# A nanobody against a Blautia sigma factor

Our target is a sigma-70 family RNA polymerase sigma factor from Blautia.

Target sequence: MVILQAESAELHQNIAKLSEHEQFIIKSIYFEGMKQVELAKILGISKVRMSQKVSAILKKMRKMYEMG

Starting nanobody: QVQLVESGGGLVQAGGSLRLSCGASGTSGKPYYMGWYRQASGKQRELVASILSNGGTNYADSVKGRFTISRDNAKNTVYLQMNSLKPEDTAVYYCKAYLSDPYSISNYWGQGTQVTVSS

Predicted structure:
Amino acid sequence: MVILQAESAELHQNIAKLSEHEQFIIKSIYFEGMKQVELAKILGISKVRMSQKVSAILKKMRKMYEMG
Amino acid sequence: QVQLVESGGGLVQAGGSLRLSCGASGTSGKPYYMGWYRQASGKQRELVASILSNGGTNYADSVKGRFTISRDNAKNTVYLQMNSLKPEDTAVYYCKAYLSDPYSISNYWGQGTQVTVSS
Repeated sequence: MVILQAESAELHQNIAKLSEHEQFIIKSIYFEGMKQVELAKILGISKVRMSQKVSAILKKMRKMYEMG
Repeated sequence: QVQLVESGGGLVQAGGSLRLSCGASGTSGKPYYMGWYRQASGKQRELVASILSNGGTNYADSVKGRFTISRDNAKNTVYLQMNSLKPEDTAVYYCKAYLSDPYSISNYWGQGTQVTVSS
């Protein structure tokens, strides 16, 4: 994703604006390389719900980038 | 700096019980996520149990009904009560914690504690 190619202070500032839950999800997948299916098991949710959560977080981050 | 220290491992006969503890120090806030993983010799590290700051828990199928994860947020400590232990539970058990930090990788691992279950 274009947003996540910018590994900078700006990226971490935008991550900091996410909820604790959202930060855990994004950092686990994109910084630690955890597969979404594995993270879904940790959170006790379905693969589909995990995918929906990731998509919503990325949309929120894109909006932060466009506003900043 | 953040440190995770596991304790409570040891040698126990099959059918016995152990209680593992993991304390997180060097943090000003409570961890969002704490969990236990294990790694048997020659195998990949696997999730055993996890607990979120809101109390939500998850367990590996192999330990459901036998293991219980809990946390004491005032002490930043997570516990794993292991009952009805089997030889296949033999492994090094690792504590993991996630601490929110906007400027760094926020996952931390303990050094591990050995659990050995003899028949």

All the structures and binding effects here, however plausible, are computed predictions and not measurements.

## CDR3 and CDR1 around the target's Phe24

We begin with Ser100→Leu in the binder's CDR3, numbering each chain sequentially. The starting nanobody cannot be placed reliably on the target, so we have no contacts for the serine. The calculation strongly favors the mutation, and this design becomes our reference, the one we build on and compare against. Leu100 rests on the target's Glu20, Gln23 and Phe24, probably giving the loop a hydrophobic anchor on that helix.

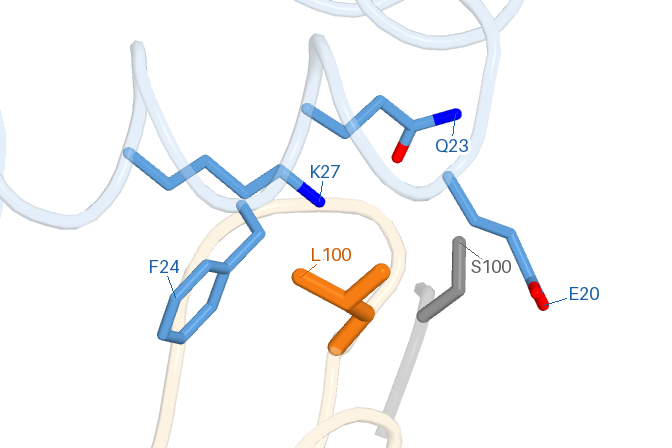
Ser100→Leu, with the old side chain gray, the new one orange, and target residues Glu20, Gln23, Phe24 and Lys27 blue. Each close-up shows one of several predicted models, with close polar atoms joined by dashes; the description keeps to bonds found in a majority of the models.

Now take that leucine, with those same neighbors, and make Leu100→Phe. The result is inferior by the score, so leucine stays. The ring keeps these partners and reaches the target's Lys27, while binder Ser104 loses its backbone hydrogen bond to Lys27 and meets target Phe31. The extra bulk may shift the loop.

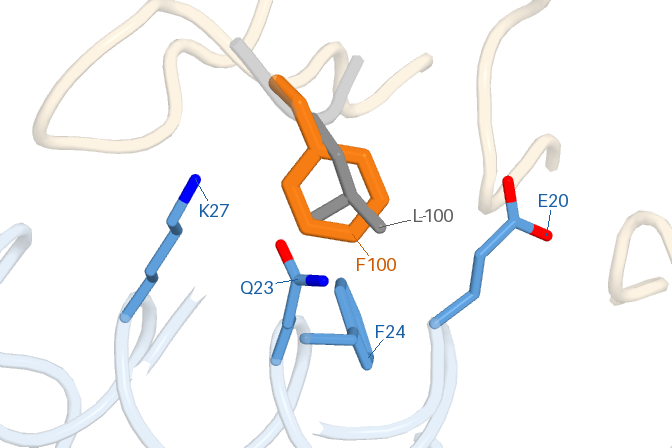
Leu100→Phe beside the target's Glu20, Gln23, Phe24 and Lys27.

Over in CDR1 we have Tyr32→Lys. The tyrosine lies against the target's Glu20, His21 and Phe24 and hydrogen-bonds to His21. This is a large predicted loss, leaving no dependable pose. You might expect lysine to suit the glutamate, but charge apparently cannot replace the ring and its hydroxyl.

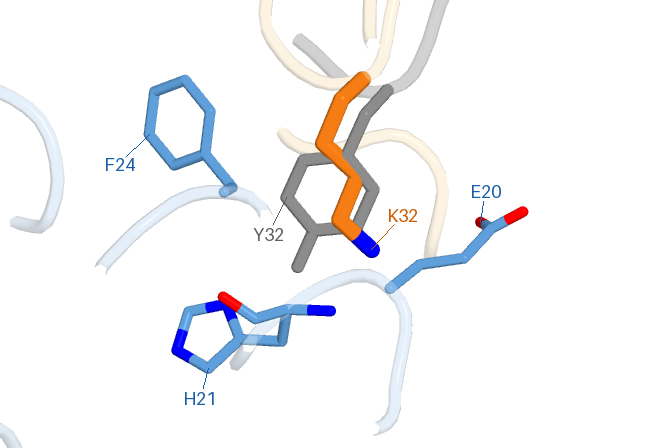
Tyr32→Lys with target residues Glu20, His21 and Phe24.

What about Tyr32→Trp, offering a larger aromatic to the same patch? The calculation strongly disfavors it, and the complex becomes uncertain. Aromatic character alone seems insufficient: tryptophan has a different shape and lacks the hydroxyl.

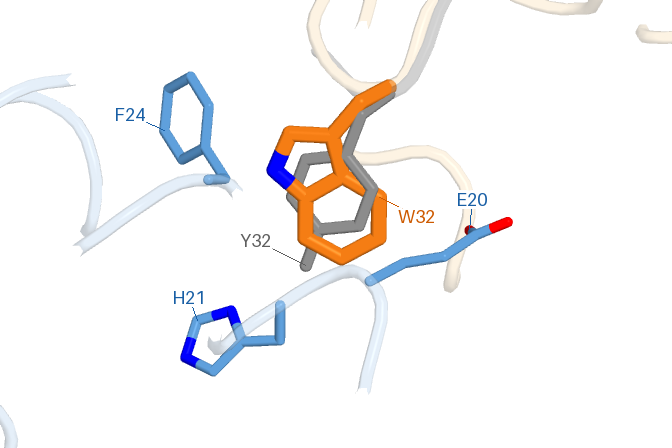
Tyr32→Trp next to the target's Glu20, His21 and Phe24.

Back in CDR3, Ile105→Glu replaces a side chain touching the target's Phe24, Lys27 and Glu32. It is predicted to be very harmful. The new carboxylate sits near that of Glu32, so repulsion probably compounds the loss of hydrophobic packing. Elsewhere, binder Pro102 gains a backbone hydrogen bond to target His12, but binder Asn58 lets go of target Ile42 and Leu43, and binder Tyr98 of target Met34.

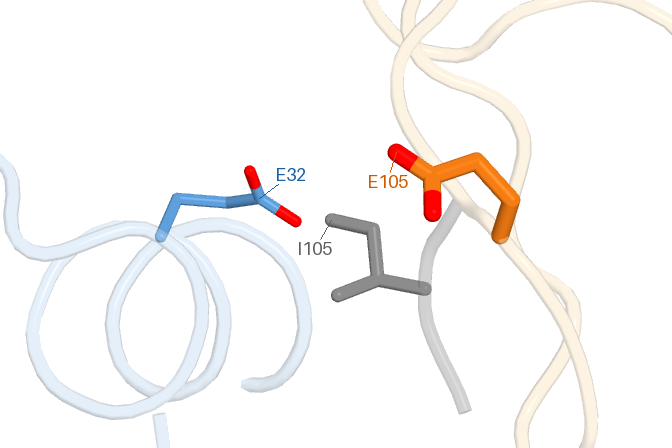
Ile105→Glu near target Glu32, with the old binder laid onto the new pose.

Next is Tyr98→Asp, at a CDR3 ring that leans on the target's Phe24 and Met34. This design is far inferior by the score and has no reliable placement. A short, charged side chain is presumably a poor partner for those nonpolar residues.

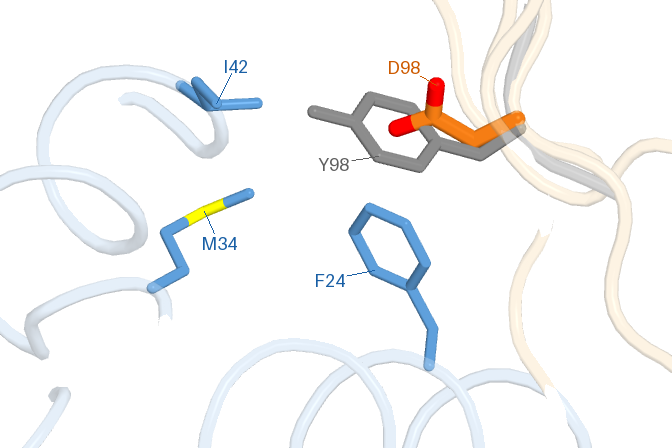
Tyr98→Asp overlaid on the earlier pose, with target Phe24, Met34 and Ile42.

Tyr32→Ser keeps a hydroxyl but removes the ring that meets target Glu20, His21 and Phe24. We see a large predicted loss, with no trustworthy pose. Taken with lysine and tryptophan, this suggests that the site needs tyrosine's particular combination of shape, reach and hydrogen bonding.

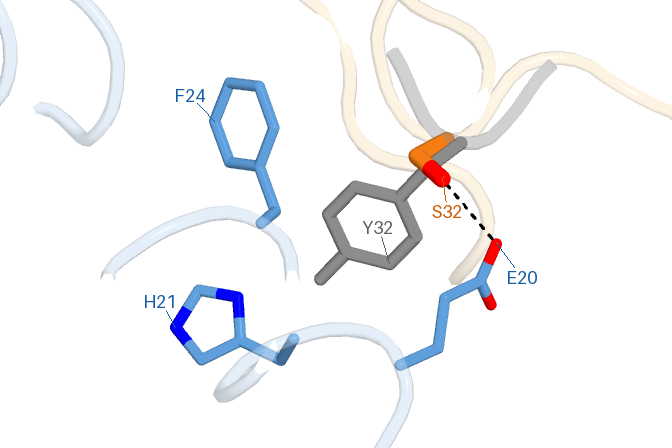
Tyr32→Ser facing the target's Glu20, His21 and Phe24.

## The flanks, toward the target's His12 and Ile42

Our reference still carries only Ser100→Leu. Consider Tyr103→Thr, where the CDR3 tyrosine touches target His12. The mutation is predicted to be harmless, though no help, and we keep the reference. Threonine also reaches His12, so that contact seems not to require a ring.

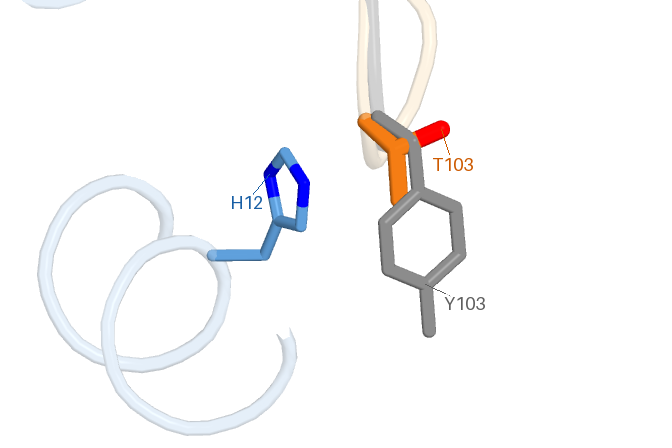
Tyr103→Thr beside target His12.

Now a pair, Tyr33→Lys + Leu100→Ser. In CDR1, Tyr33 contacts the target's Phe24 and Ile42, while Leu100 covers its Glu20, Gln23 and Phe24. The pair is heavily disfavored by the calculation, and no clear binding mode remains. Removing the leucine anchor could be explanation enough, so we cannot tell what the lysine contributes.

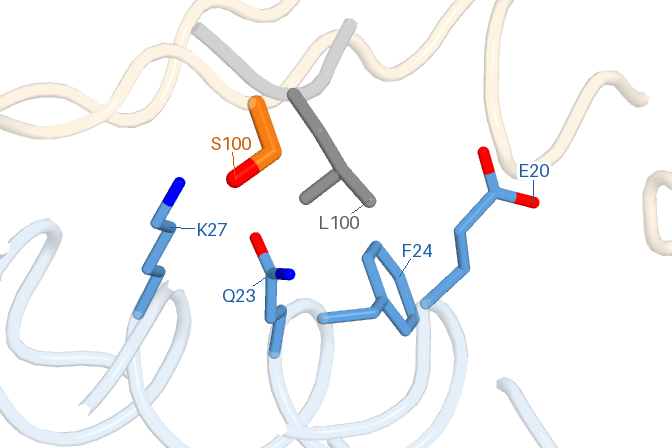
Leu100→Ser laid onto the earlier pose, with target Glu20, Gln23, Phe24 and Lys27.

In CDR2 comes Asn58→Asp. The asparagine hydrogen-bonds to the backbone of target Lys41 and Ile42, and nestles against Leu43 and Gly44. The predicted loss is large. Aspartate retains only the Gly44 contact. Although similar in size, it lacks the amide's hydrogen-bond donor, and its charge probably sits badly near backbone carbonyls.

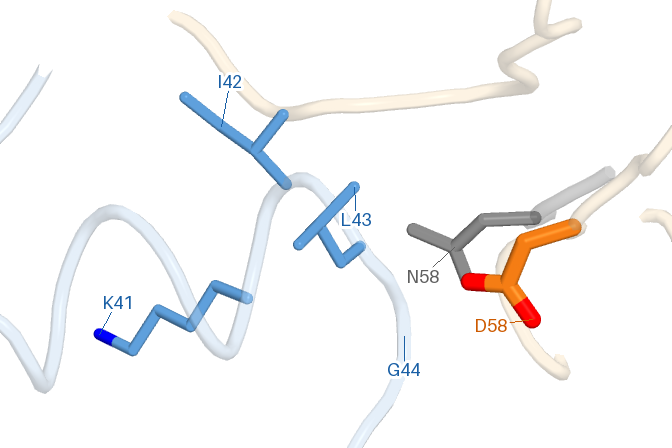
Asn58→Asp with the target's Lys41, Ile42, Leu43 and Gly44.

## The CDR3 loop and its partners in CDR1 and CDR2

Ser104→Thr alters a CDR3 residue whose backbone hydrogen-bonds to target Lys27. By the score it is about level with the reference, and it is not carried forward. The bond survives, as you might expect when the main chain makes it.

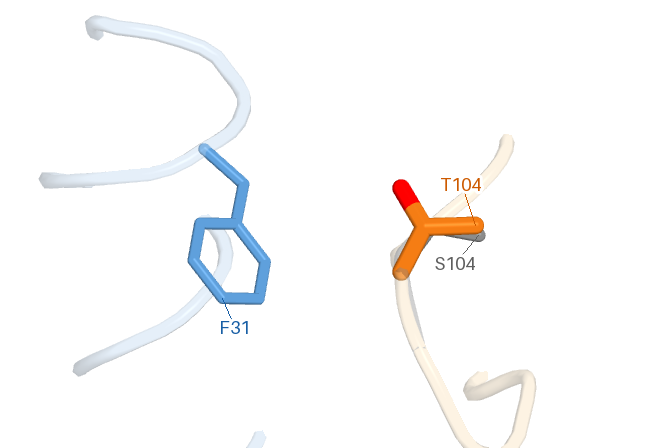
Ser104→Thr shown with target Phe31.

Leu52→Ile + Ile105→Val changes two loops together. Leu52 in CDR2 rests on target Leu43, and Ile105 on target Phe24, Lys27 and Glu32. The calculation favors this design, which becomes the reference.

Ile52 only grazes the target's His21 and Leu43. Val105 stays against Phe24 and Lys27 and makes a backbone hydrogen bond to Glu32. Binder Tyr98 picks up target Ile42, while binder Tyr33 leaves Phe24. Hydrogen bonds from binder Ser50 to target Ile42, and from binder Ser104 to target Lys27, disappear. The interface may be settling differently, but these contacts do not clearly explain the gain, and neither mutation can take sole credit.

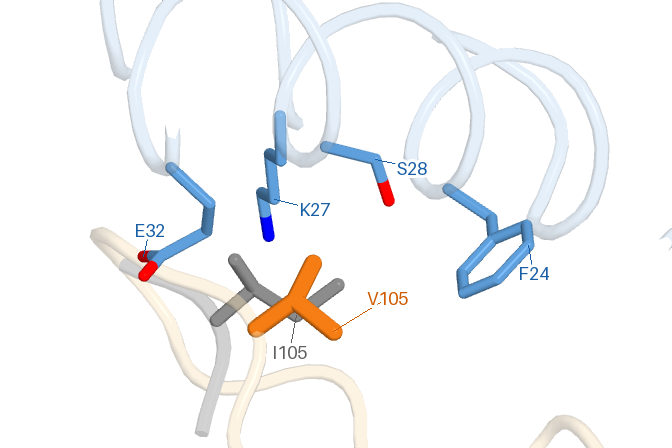
Ile105→Val among target residues Phe24, Lys27, Ser28 and Glu32.

On this background we examine Asn58→Ser + Tyr98→Gln. Asn58 now touches just the target's Gly44, and Tyr98 spans its Phe24, Met34 and Ile42. Together the mutations are predicted to be very harmful, and the binder's position becomes uncertain. Losing the ring would fit what we saw with aspartate at 98, but either change could be responsible.

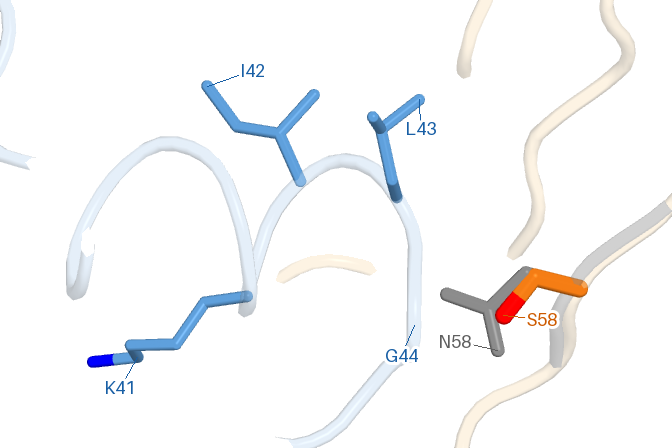
Asn58→Ser superimposed on the earlier pose, with target Lys41, Ile42, Leu43 and Gly44.

Asp101→Gly removes the side chain of a CDR3 residue that bonds to target Lys27 through its backbone. Here we get a predicted gain, and a new reference. Glycine keeps the hydrogen bond, and binder Val105 now also packs against target Glu32. Perhaps glycine lets the loop relax, or perhaps shedding the charge helps.

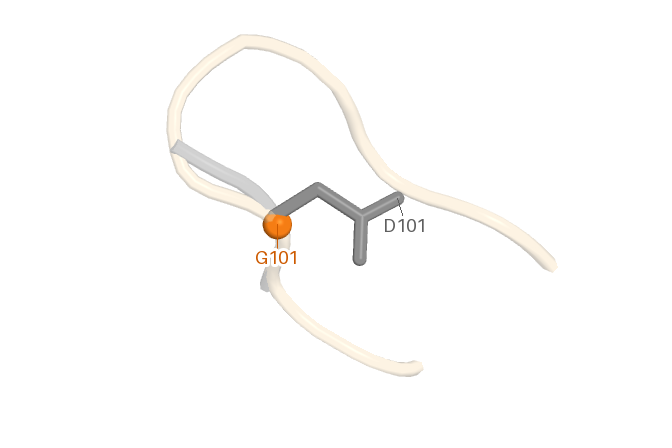
Asp101→Gly, with no target residue close enough to be drawn.

With Tyr103→Phe, we take the hydroxyl off the ring that touches target His12. The calculation has no real preference, so tyrosine stays. Phenylalanine contacts the target's Leu11, His12, Ile15 and Phe31, and binder Pro102 gains a backbone hydrogen bond to target Lys27. Notice that broader contact need not improve the prediction.

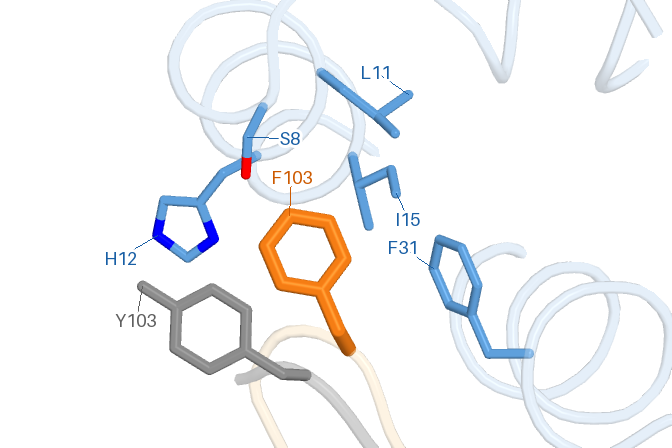
Tyr103→Phe with the target's Ser8, Leu11, His12, Ile15 and Phe31.

Then there is Tyr33→Arg, at a CDR1 residue whose only partner now is target Ile42. The design is far inferior by the score, with no convincing pose. The tyrosine may matter more than its modest contact suggests, or a long, positive side chain may be hard to accommodate beside this nonpolar surface.

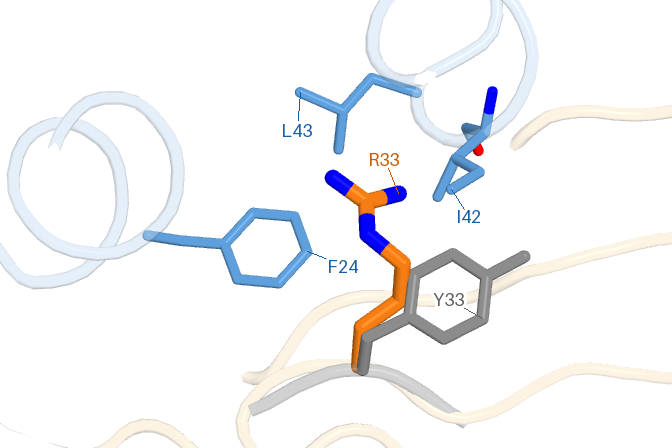
Tyr33→Arg laid onto the earlier pose, with target Phe24, Ile42 and Leu43.

Tyr103→Trp enlarges the ring lying on target His12. It is predicted to be neutral, and the reference stands. Tryptophan reaches the target's Leu11 and Phe31 as well as His12. Since threonine and phenylalanine also make little difference, this position appears permissive.

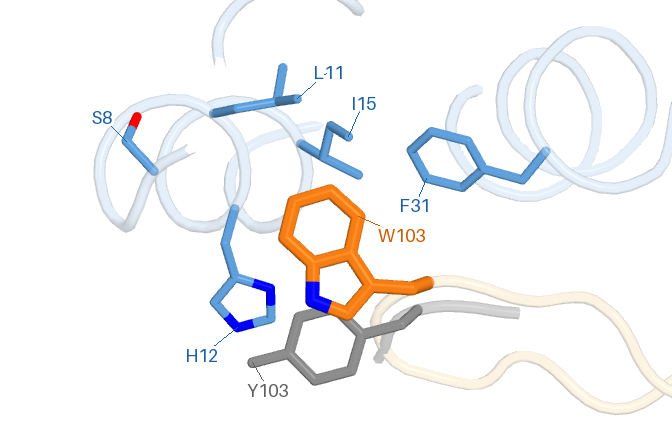
Tyr103→Trp near the target's Ser8, Leu11, His12, Ile15 and Phe31.

## The whole interface

The best design carries Leu52→Ile + Ser100→Leu + Asp101→Gly + Ile105→Val. It is far superior to the start by the score, although confidence in its predicted interface is only moderate.

Final sequence: QVQLVESGGGLVQAGGSLRLSCGASGTSGKPYYMGWYRQASGKQRELVASIISNGGTNYADSVKGRFTISRDNAKNTVYLQMNSLKPEDTAVYYCKAYLLGPYSVSNYWGQGTQVTVSS

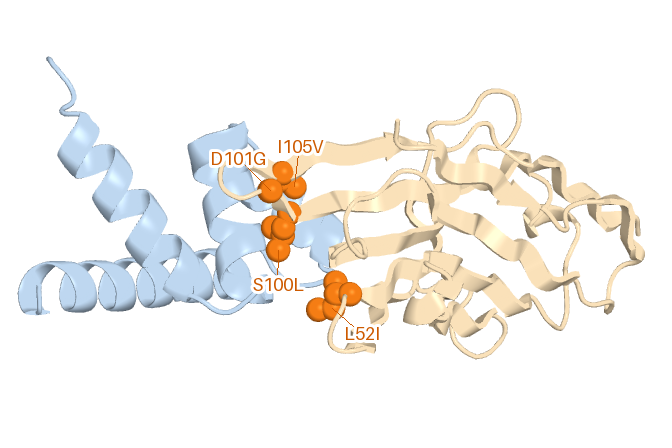
The final complex, with the target pale blue, the binder pale orange, and side chains that differ from the start as orange spheres.

So what does this target want? The predictions favor a hydrophobic cluster around its Phe24, supplied by the binder's Tyr32, Tyr98, Leu100 and Val105. At binder position 100, they prefer leucine to either serine or phenylalanine. At 32 they prefer tyrosine, which also hydrogen-bonds to target His21, to every replacement tried. At 105 they favor an aliphatic residue, with valine tested only alongside Ile52.

Around that core, the favored binder keeps Tyr33 and Tyr98 against target Ile42, a neutral asparagine at 58 beside target Gly44, and glycine at 101, with its backbone bonded to target Lys27. Binder Ser53 hydrogen-bonds to target Glu20, though its importance is untested. Positions 103 and 104 tolerate the substitutions tried without benefiting.

Above all, the predictions argue against trading the binder's tyrosines at 32, 33 and 98 for charged residues, and against placing an acid beside the target's Glu32 or its backbone at Lys41 and Ile42.